Mutating a minibinder against a Bacillaceae JAB domain protein

The binder covered a surface of helices, strands and loops on its target, a JAB domain-containing protein from Bacillaceae. This surface mixed aromatic and aliphatic side chains with acidic residues and exposed backbone.

Target sequence: MIYETKQFQLKISEAVNNIFLQYRQLKEQDTEAGGVLLGRFLQESNNVVIDQITVPMENDTRTRFFYKKYREDHQAIVDKFWAETEGTCNYLGEWYTHPEQNPTPSAHDRNEWSKILRHTVCDSDILFFIIVGTKSMGVWIGYRDDQLIEKLIKAKLR

Starting binder, 65 residues: SAFSQPPQKEKVEEAIKNAKTEEQAKKIKKKLKAFSRDKAIKMLKKAGDPNNPYVRAMLEKLESQ

The predicted pose of the binder on its target:
């Protein structure tokens, strides 16, 4: 699946998209899920690919409306992929699910995104945030220099 | 509670400055994939000698896209 702004194009791999579909909160008892986004820059068109993610782990906190990663467990996976790819598999942001059909970020979500943009230690100038609803998903890009957050538009298939 | 990855920009810029062989250029090209196109171009222009054929080749490829 491809999402875009005027400057960037984000490709989410089919494997990652299938994992997002698996974690949707389709039933009332389903808890919020989430994880870290990982991927790489494709330099031929300012393209970015998310082809790896982390998923909920046992030490994470999960309720219907709240998800908090146990950072150390997810960081270990980030470190593993970084080492295996010799420093080319980037931390590119975070994802989580919402129980509504067409999700929008809450004030809390936006505050947490701003903290992530300020405090992440990495070379990337941009990070992505994904909210997976039951019908659709939203994708946002955050620019670390000015803390601007903008929603990406789903690209039409060619 | 922020996630982290080791910054590598300065290491890559030093490698660009010292690029003399095809093997070194291949390693630089691989490492530049950790950065966006625009950032990789800025790094090559900042650290690279414009008369270095490896720097020119990398810039031409990136700027033609």
């Amino acid at each position: 699946m491809i999402y875009e702004t005027k400057q960037f194009q984000l490709k989410i791999s089919e494997a990652v998209n299938n994992i997002f579909l698996q974690y949707r909160q389709l039933k009332e008892q389903d808890t919020e899920a989430g994880g870290v986004l990982l991927g790489r820059f494709l330099q031929e068109s300012n393209n970015v690919v998310i082809d790896q993610i982390t998923v909920p782990m046992e030490n994470d906190t999960r309720t219907r409306f709240f998800y908090k990663k146990y950072r150390e467990d997810h960081q270990a996976i980030v470190d593993k992929f970084w080492a295996e790819t010799e420093g080319t598999c980037n931390y590119l942001g975070e994802w989580y699910t919402h129980p509504e059909q067409n999700p929008t970020p809450s004030a809390h979500d936006r505050n947490e995104w701003s903290k992530i943009l300020r405090h992440t230690v990495c070379d990337s100038d941009i990070l992505f945030f994904i909210i997976v609803g039951t019908k659709s998903m939203g994708v946002w890009i955050g620019y670390r220099d000015d803390q601007l957050i903008e929603k990406l538009i789903k690209a039409k298939l060619r | 509670s922020a996630f982290s990855q080791p910054p590598q920009k300065e290491k890559v810029e030093e490698a660009i400055k010292n690029a003399k062989t095809e093997e070194q250029a291949k390693k630089i090209k691989k490492k530049l994939k950790a950065f966006s196109r625009d950032k990789a171009i800025k790094m090559l222009k900042k650290a690279g000698d414009p008369n270095n054929p490896y720097v020119r080749a990398m810039l031409e490829k990136l700027e033609s896209q």

The binder's N-terminal loop lay along the target's Tyr91, Trp82 and Val121, while its helices and connecting loops met Phe41, Gln43, Glu86 and Asp123. All structures and effects here were computational: a prediction, not an assay, decided each outcome. Each mutant was built on the best design so far, the incumbent, and compared with it. Mutated residues always belong to the binder.

Mutant 1. Gln8 to Arg, in the first helix, came with Ala34 to Leu, in the second. Gln8 had hydrogen-bonded to the backbone of the target's Gly87 and, through its own backbone, to Asp123; Ala34 had only grazed Phe41, Gly87, Thr88 and Asn90. Adding the pair was predicted to make binding far weaker, and no reliable complex emerged. Both side chains grew, so crowding was plausible, but neither could be blamed alone.

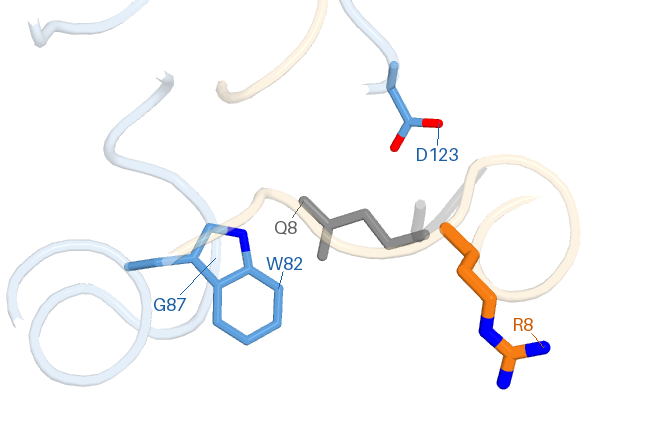
Gln8 to Arg overlaid on the earlier pose near Trp82, Gly87 and Asp123, with the old side chain gray, the new one orange and target residues blue. These views use one predicted model apiece and draw its polar contacts as dashes; a bond that most other predictions lack is treated as absent in the text.

Mutant 2. Ser36 to Gln lengthened a loop residue that had rested against the target's Phe41. Once glutamine was in the sequence, predicted affinity was much lower. The binder could not be placed with confidence, perhaps because the space beside the aromatic ring suited only a short side chain.

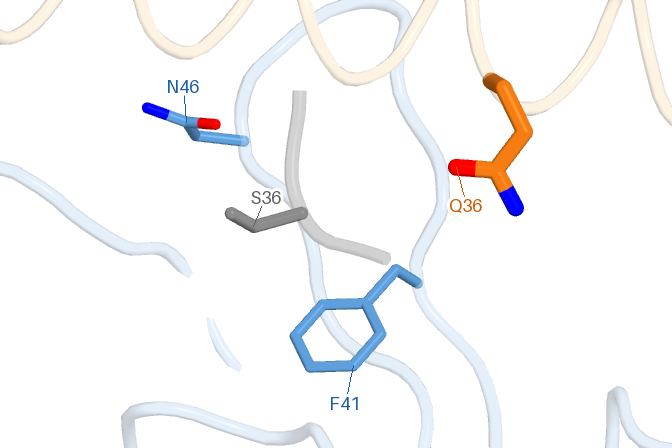
Ser36 to Gln overlaid on the earlier pose, with the target's Phe41 and Asn46.

Mutant 3. Ala34 to Glu put a charge where a methyl group had lightly brushed the target's Phe41, Gly87, Thr88 and Asn90. The computed verdict was probably a worse binder. Glu34 packed against Gly87 and Thr88 but formed no salt bridge, so the added contact may not have repaid the cost of taking a carboxylate partly out of water.

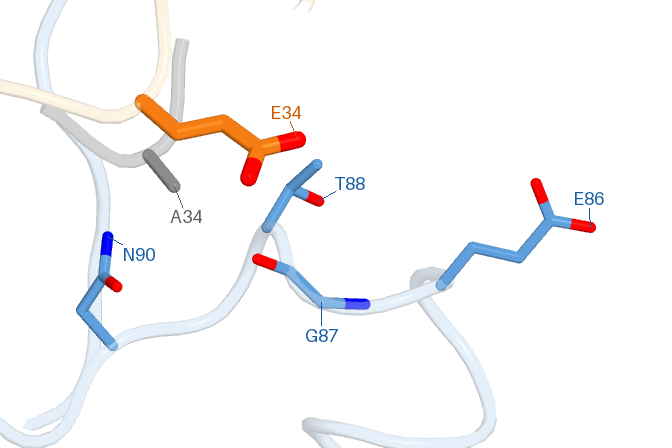
Ala34 to Glu, with the target's Glu86, Gly87, Thr88 and Asn90.

Mutant 4. Arg37 to Ile changed a third-helix residue that had made only glancing contact with the target's Gln43 and Asn46. Relative to the incumbent, it seemed to strongly disfavor complex formation, leaving no trustworthy model of the complex. Such faint contacts did not explain the loss, though a branched hydrophobic residue may have suited this polar edge poorly.

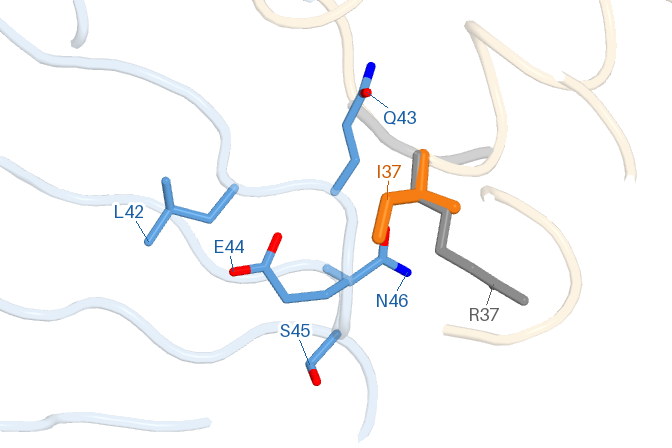
Arg37 to Ile overlaid on the earlier pose, with the target's Leu42 through Asn46.

Mutant 5. Ala2 to His and Gln65 to Asn altered both ends of the binder. Ala2 had touched the target's His119, and Gln65 had packed against Glu44 and hydrogen-bonded to its backbone. Adding both was expected to make binding tighter, and this mutant became the incumbent. His2 reached Lys115 as well as His119, while Asn65 kept the packing without the hydrogen bond. The binder's Pro7 now met the target's Val121 and its Arg37 met Ser45, although Phe3 lost a backbone bond to Val121. Wider coverage may have helped, but neither mutation was tested alone.

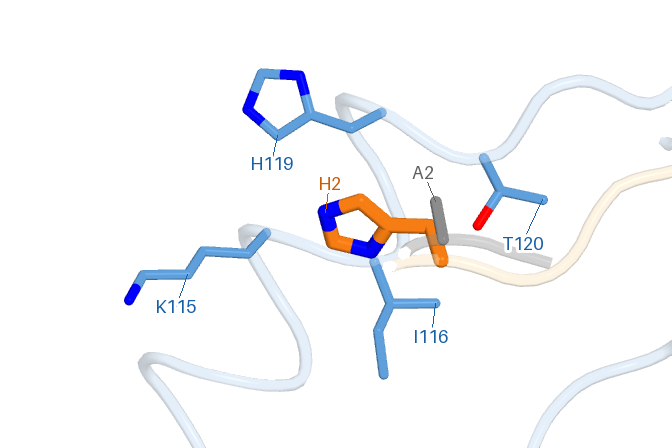
Ala2 to His, with the target's Lys115, Ile116, His119 and Thr120.

Mutant 6. Leu32 to Thr and Ala34 to Trp both fell in the second helix. In the incumbent, the backbones of these residues had hydrogen-bonded to the target's Gln43 and Asn90, respectively. With the pair in place, predicted affinity was far lower, and no dependable pose was found. Tryptophan may have been too large for this close approach, or threonine may have unsettled the helix.

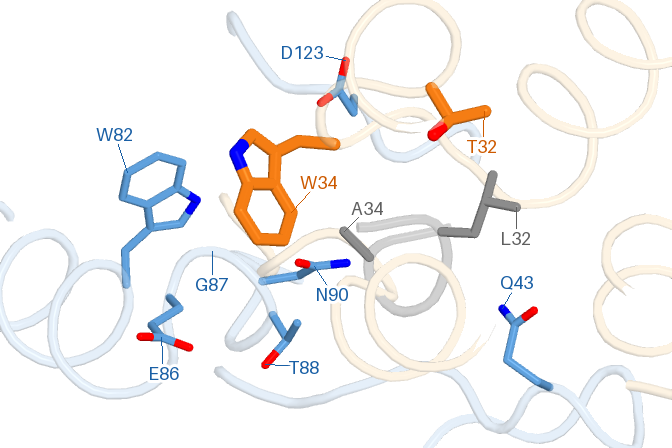
Ala34 to Trp and Leu32 to Thr overlaid on the earlier pose, near the target's Gln43, Gly87, Thr88 and Asn90.

Mutant 7. Ala34 to Gly was combined with Asp38 to Asn, in the third helix. Ala34 had made its backbone bond to the target's Asn90, and Asp38 had hydrogen-bonded to Asn46. The prediction read as probably a better binder, and both mutations were carried forward. Yet both bonds disappeared: Gly34 merely skimmed the target around Gly87, as did Asn38 near Phe8 and Asn46. The contacts did not explain the gain. Less bulk at position 34, or less negative charge facing an acidic target surface, might have contributed.

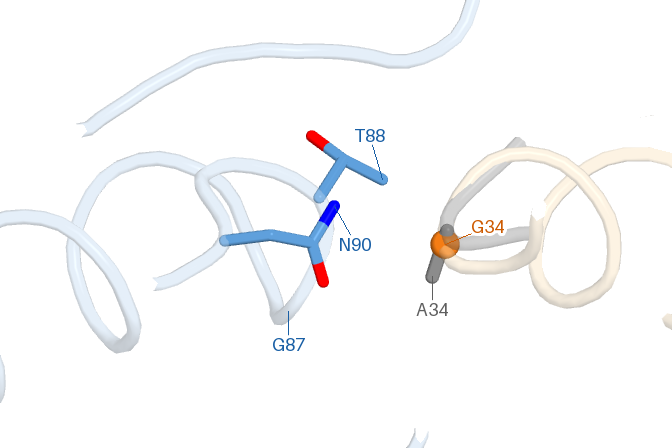
Ala34 to Gly, with the target's Gly87, Thr88 and Asn90.

Mutant 8. Ser36 to Gln was tried on the new incumbent, where the serine had both touched the target's Phe41 and hydrogen-bonded to Asp125. The mutation again seemed to strongly disfavor complex formation, and the predicted pose was unreliable. The same result in two backgrounds suggested a snug site that a small hydroxyl could fill and a longer amide could not.

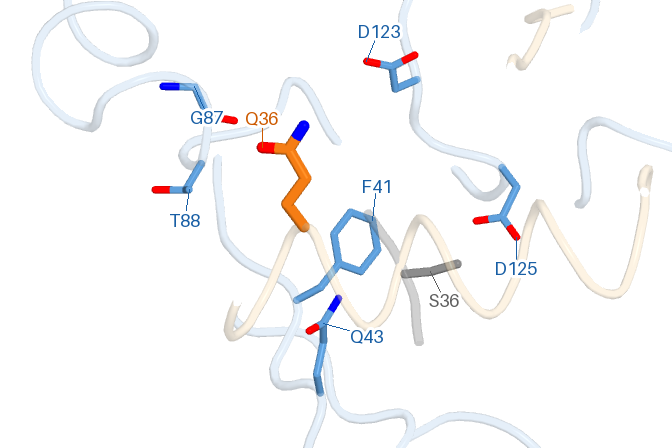
Ser36 to Gln overlaid on the earlier pose, with target residues including Phe41, Asp123 and Asp125.

Mutant 9. Phe3 to Trp came with Arg37 to Glu. Phe3 had nestled among the target's Val36, Lys69, Arg71, His74, Gln75, Tyr91 and Glu94, and Arg37 had leaned on Ser45. Adding these mutations was predicted to make binding much weaker, with no credible placement of the binder. The larger ring may have overfilled its pocket, or the charge reversal may have been unwelcome near the target's Glu44.

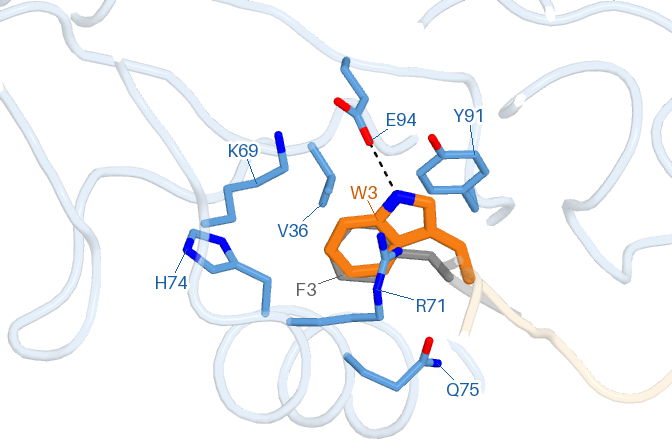
Phe3 to Trp, with target residues including Val36, Arg71, His74, Tyr91 and Glu94.

Mutant 10. Gln5 to Lys was paired with Ala40 to Thr, in the third helix. Gln5 had packed against the target's Val78, Trp82, Asn90 and Tyr91 and hydrogen-bonded to the backbones of Cys89 and Tyr91; Ala40 had scarcely reached Gln43. Once both were in the sequence, computed affinity was far lower. Lys5 kept Val78, Trp82 and a backbone bond to Val121 but lost the side-chain hydrogen bonds, and the binder's Pro6 left Trp82. Thr40 gained a bond to Gln43. The loss of an amide that could both donate and accept hydrogen bonds was the likelier cause, though unproven.

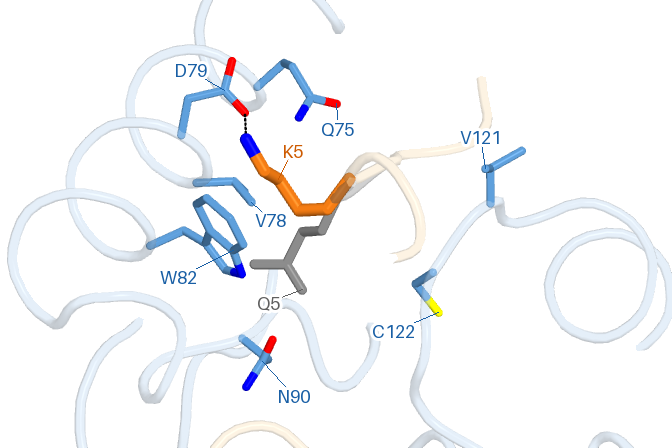
Gln5 to Lys, with target residues including Val78, Trp82, Asn90 and Val121.

Mutant 11. Phe3 to Asp, alone, replaced the ring that had filled the target's pocket around Val36, His74 and Tyr91. The computed verdict was probably a far worse binder, with no convincing complex. Although the target's Lys69 and Arg71 offered positive charge, aspartate presumably left the pocket underfilled and may have been repelled by Glu94.

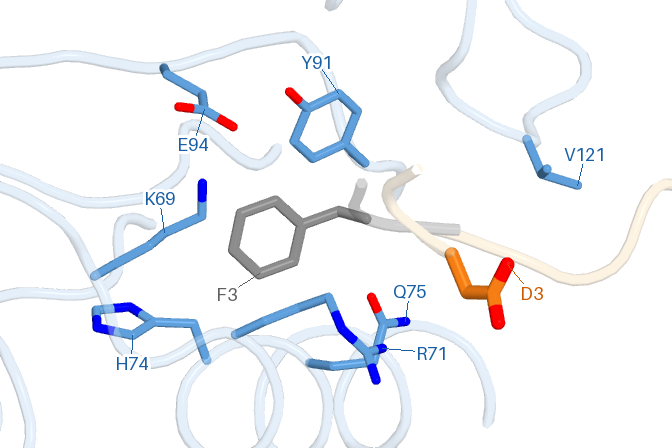
Phe3 to Asp, with target residues including Lys69, Arg71, Tyr91 and Glu94.

Mutant 12. Leu62 to Gln changed a fourth-helix residue that had packed against the target's Gln43. Relative to the incumbent, it seemed to leave predicted complex formation about the same, and it was not kept. Gln62 hydrogen-bonded to Gln43 and touched Glu44, and the binder's Lys33 and Lys61 gained contacts there, but Phe35 lost its backbone bond to Gln43. Gains and losses may simply have cancelled.

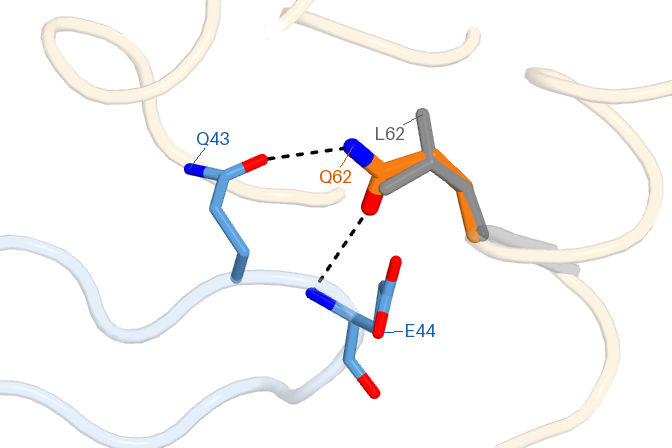
Leu62 to Gln, with the target's Gln43 and Glu44.

Mutant 13. His2 to Phe came with Phe35 to Tyr. His2 had lain against the target's Lys115, Ile116 and His119, while Phe35, in a loop, had packed on Asp123 and bonded through its backbone to Gln43. Adding the two was expected to make binding weaker. Phe2 kept the same neighbors, and Tyr35 added a hydrogen bond to Asp123. The binder's Gly34 gained a backbone bond to the target's Asn90, but Ser36 lost its bond to Asp125. That loss might have mattered, though the pairing obscured the cause.

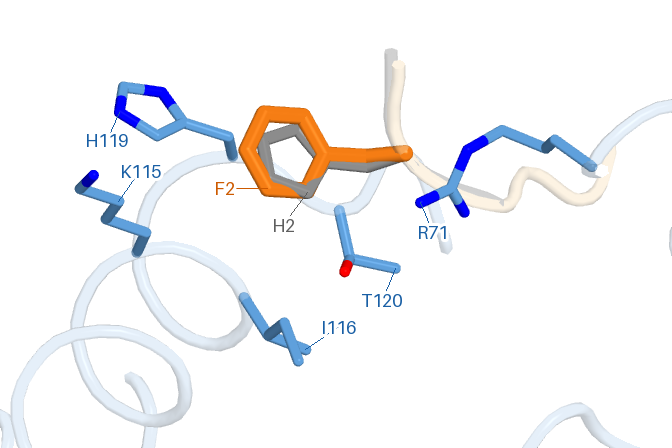
His2 to Phe, with target residues including Lys115, Ile116 and His119.

Mutant 14. Phe35 to Leu removed the ring that had rested on the target's Asp123. With leucine in the sequence, modelled affinity was lower. Leu35 retained both the packing and the backbone bond to Gln43, and the binder's Gly34 again bonded to Asn90. The contacts offered no clear reason, but phenylalanine's particular shape may have seated this loop better.

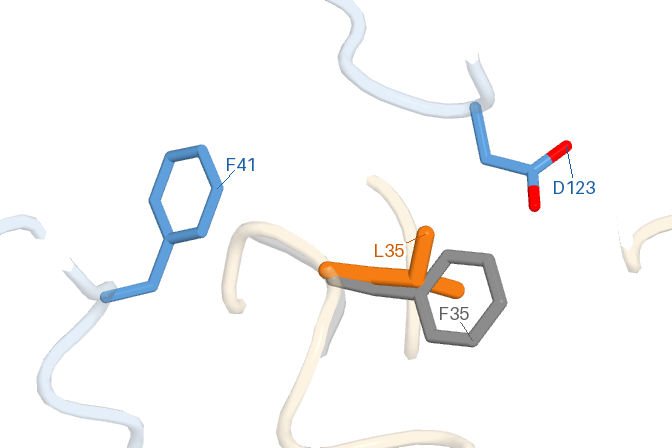
Phe35 to Leu, with the target's Phe41 and Asp123.

Mutant 15. Gln5 to Phe was combined with Asn65 to Gln, which restored the original C-terminal residue. Gln5 had been bonded to the target's Cys89 and Tyr91 backbones, and Asn65 had touched Glu44. The prediction read as probably a much worse binder. Gln65 still touched Glu44. Phe5 packed against Val78, Tyr91 and Cys122 and kept the backbone bond to Val121, but lost Trp82, Asn90 and the side-chain hydrogen bonds. As with lysine, this suggested that the site needed the amide, although a second mutation again left room for doubt.

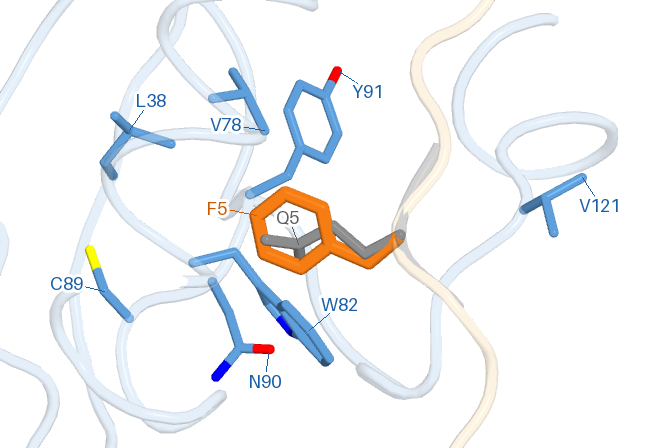
Gln5 to Phe, with target residues including Val78, Trp82, Cys89 and Tyr91.

Mutant 16. Pro7 to Glu changed the residue just before the first helix, which had packed on the target's Val121. Relative to the incumbent, it seemed to favor predicted complex formation, and it was carried forward. Glu7 touched both Val121 and Cys122, despite lying near the like charge of Asp123. Extra packing or a freer backbone may have outweighed that repulsion.

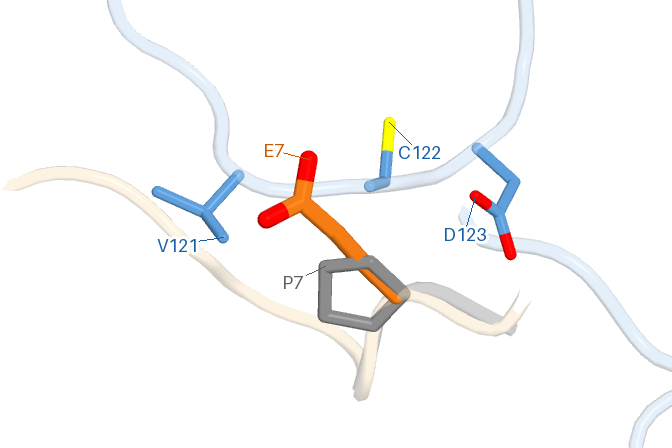
Pro7 to Glu, with the target's Val121, Cys122 and Asp123.

Mutant 17. Ser4 to Tyr came with Glu7 to Arg. The backbone of Ser4 had hydrogen-bonded to the target's Gln75, and Glu7 had lain on Val121 and Cys122. Adding this pair was predicted to make binding far weaker. Tyr4 kept the bond and touched Val121. Arg7 extended its packing to Asp123 without a salt bridge and approached the target's Arg144. Repulsion between the arginines was one possible cause, and the bulk of tyrosine another.

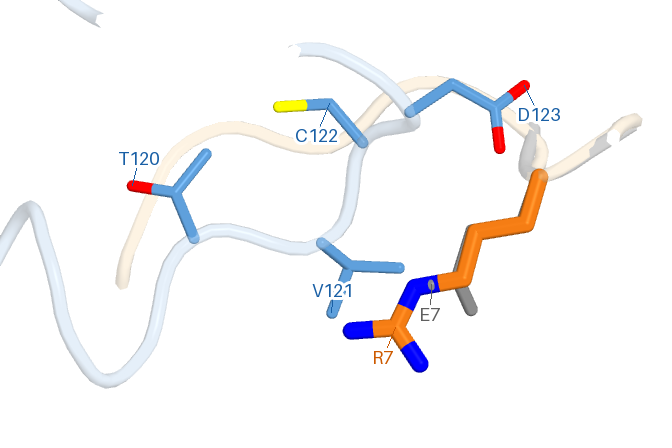
Glu7 to Arg, with the target's Thr120 through Asp123.

Mutant 18. Phe35 to Tyr, now alone, added a hydroxyl to the ring that had packed on the target's Asp123. Once it was in the sequence, predicted affinity was lower. Tyr35 again hydrogen-bonded to Asp123 and kept its other contacts, so an extra bond was no guarantee of improvement. In every mutant at position 35, the binder's Gly34 gained a bond to the target's Asn90, hinting at a small shift away from the fit that phenylalanine allowed.

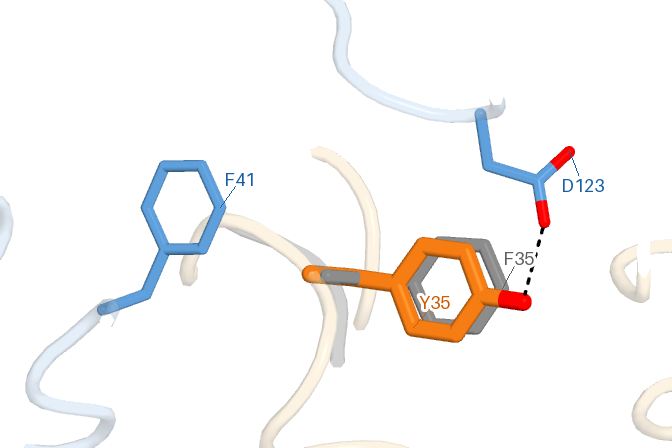
Phe35 to Tyr, with the target's Phe41 and Asp123.

The best design was mutant 16, which carried Ala2 to His, Pro7 to Glu, Ala34 to Gly, Asp38 to Asn and Gln65 to Asn. It was predicted to bind far better than the starting design, with a confidently modelled interface.

Final binder: SHFSQPEQKEKVEEAIKNAKTEEQAKKIKKKLKGFSRNKAIKMLKKAGDPNNPYVRAMLEKLESN

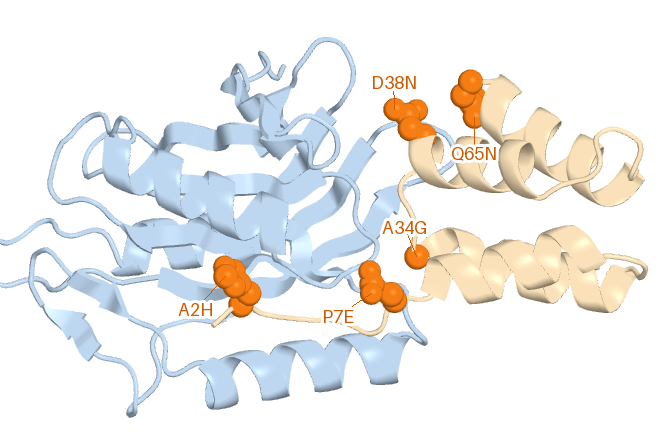
The final complex, with the target pale blue, the binder pale orange and side chains that differ from the start as orange spheres.

For this target, the predictions favored an N-terminal loop anchored by Phe3, in the pocket beside the target's His74 and Tyr91, and by Gln5, whose amide bonded to the backbones of Cys89 and Tyr91. Glutamate was preferred to proline at binder position 7. In the second patch, they favored Phe35 over leucine or tyrosine against the target's Asp123, a small Ser36 by Phe41 and Asp125, and Arg37 at the polar edge. Position 34 seemed to need very little bulk, while position 62 accepted leucine or glutamine. His2, Gly34, Asn38 and Asn65 were supported only in pairs. The changes to avoid, on these predictions, were an acid at position 3 or 34, a longer side chain at 36, isoleucine at 37 and, less certainly, replacing the amide at 5 or placing a positive charge at 7.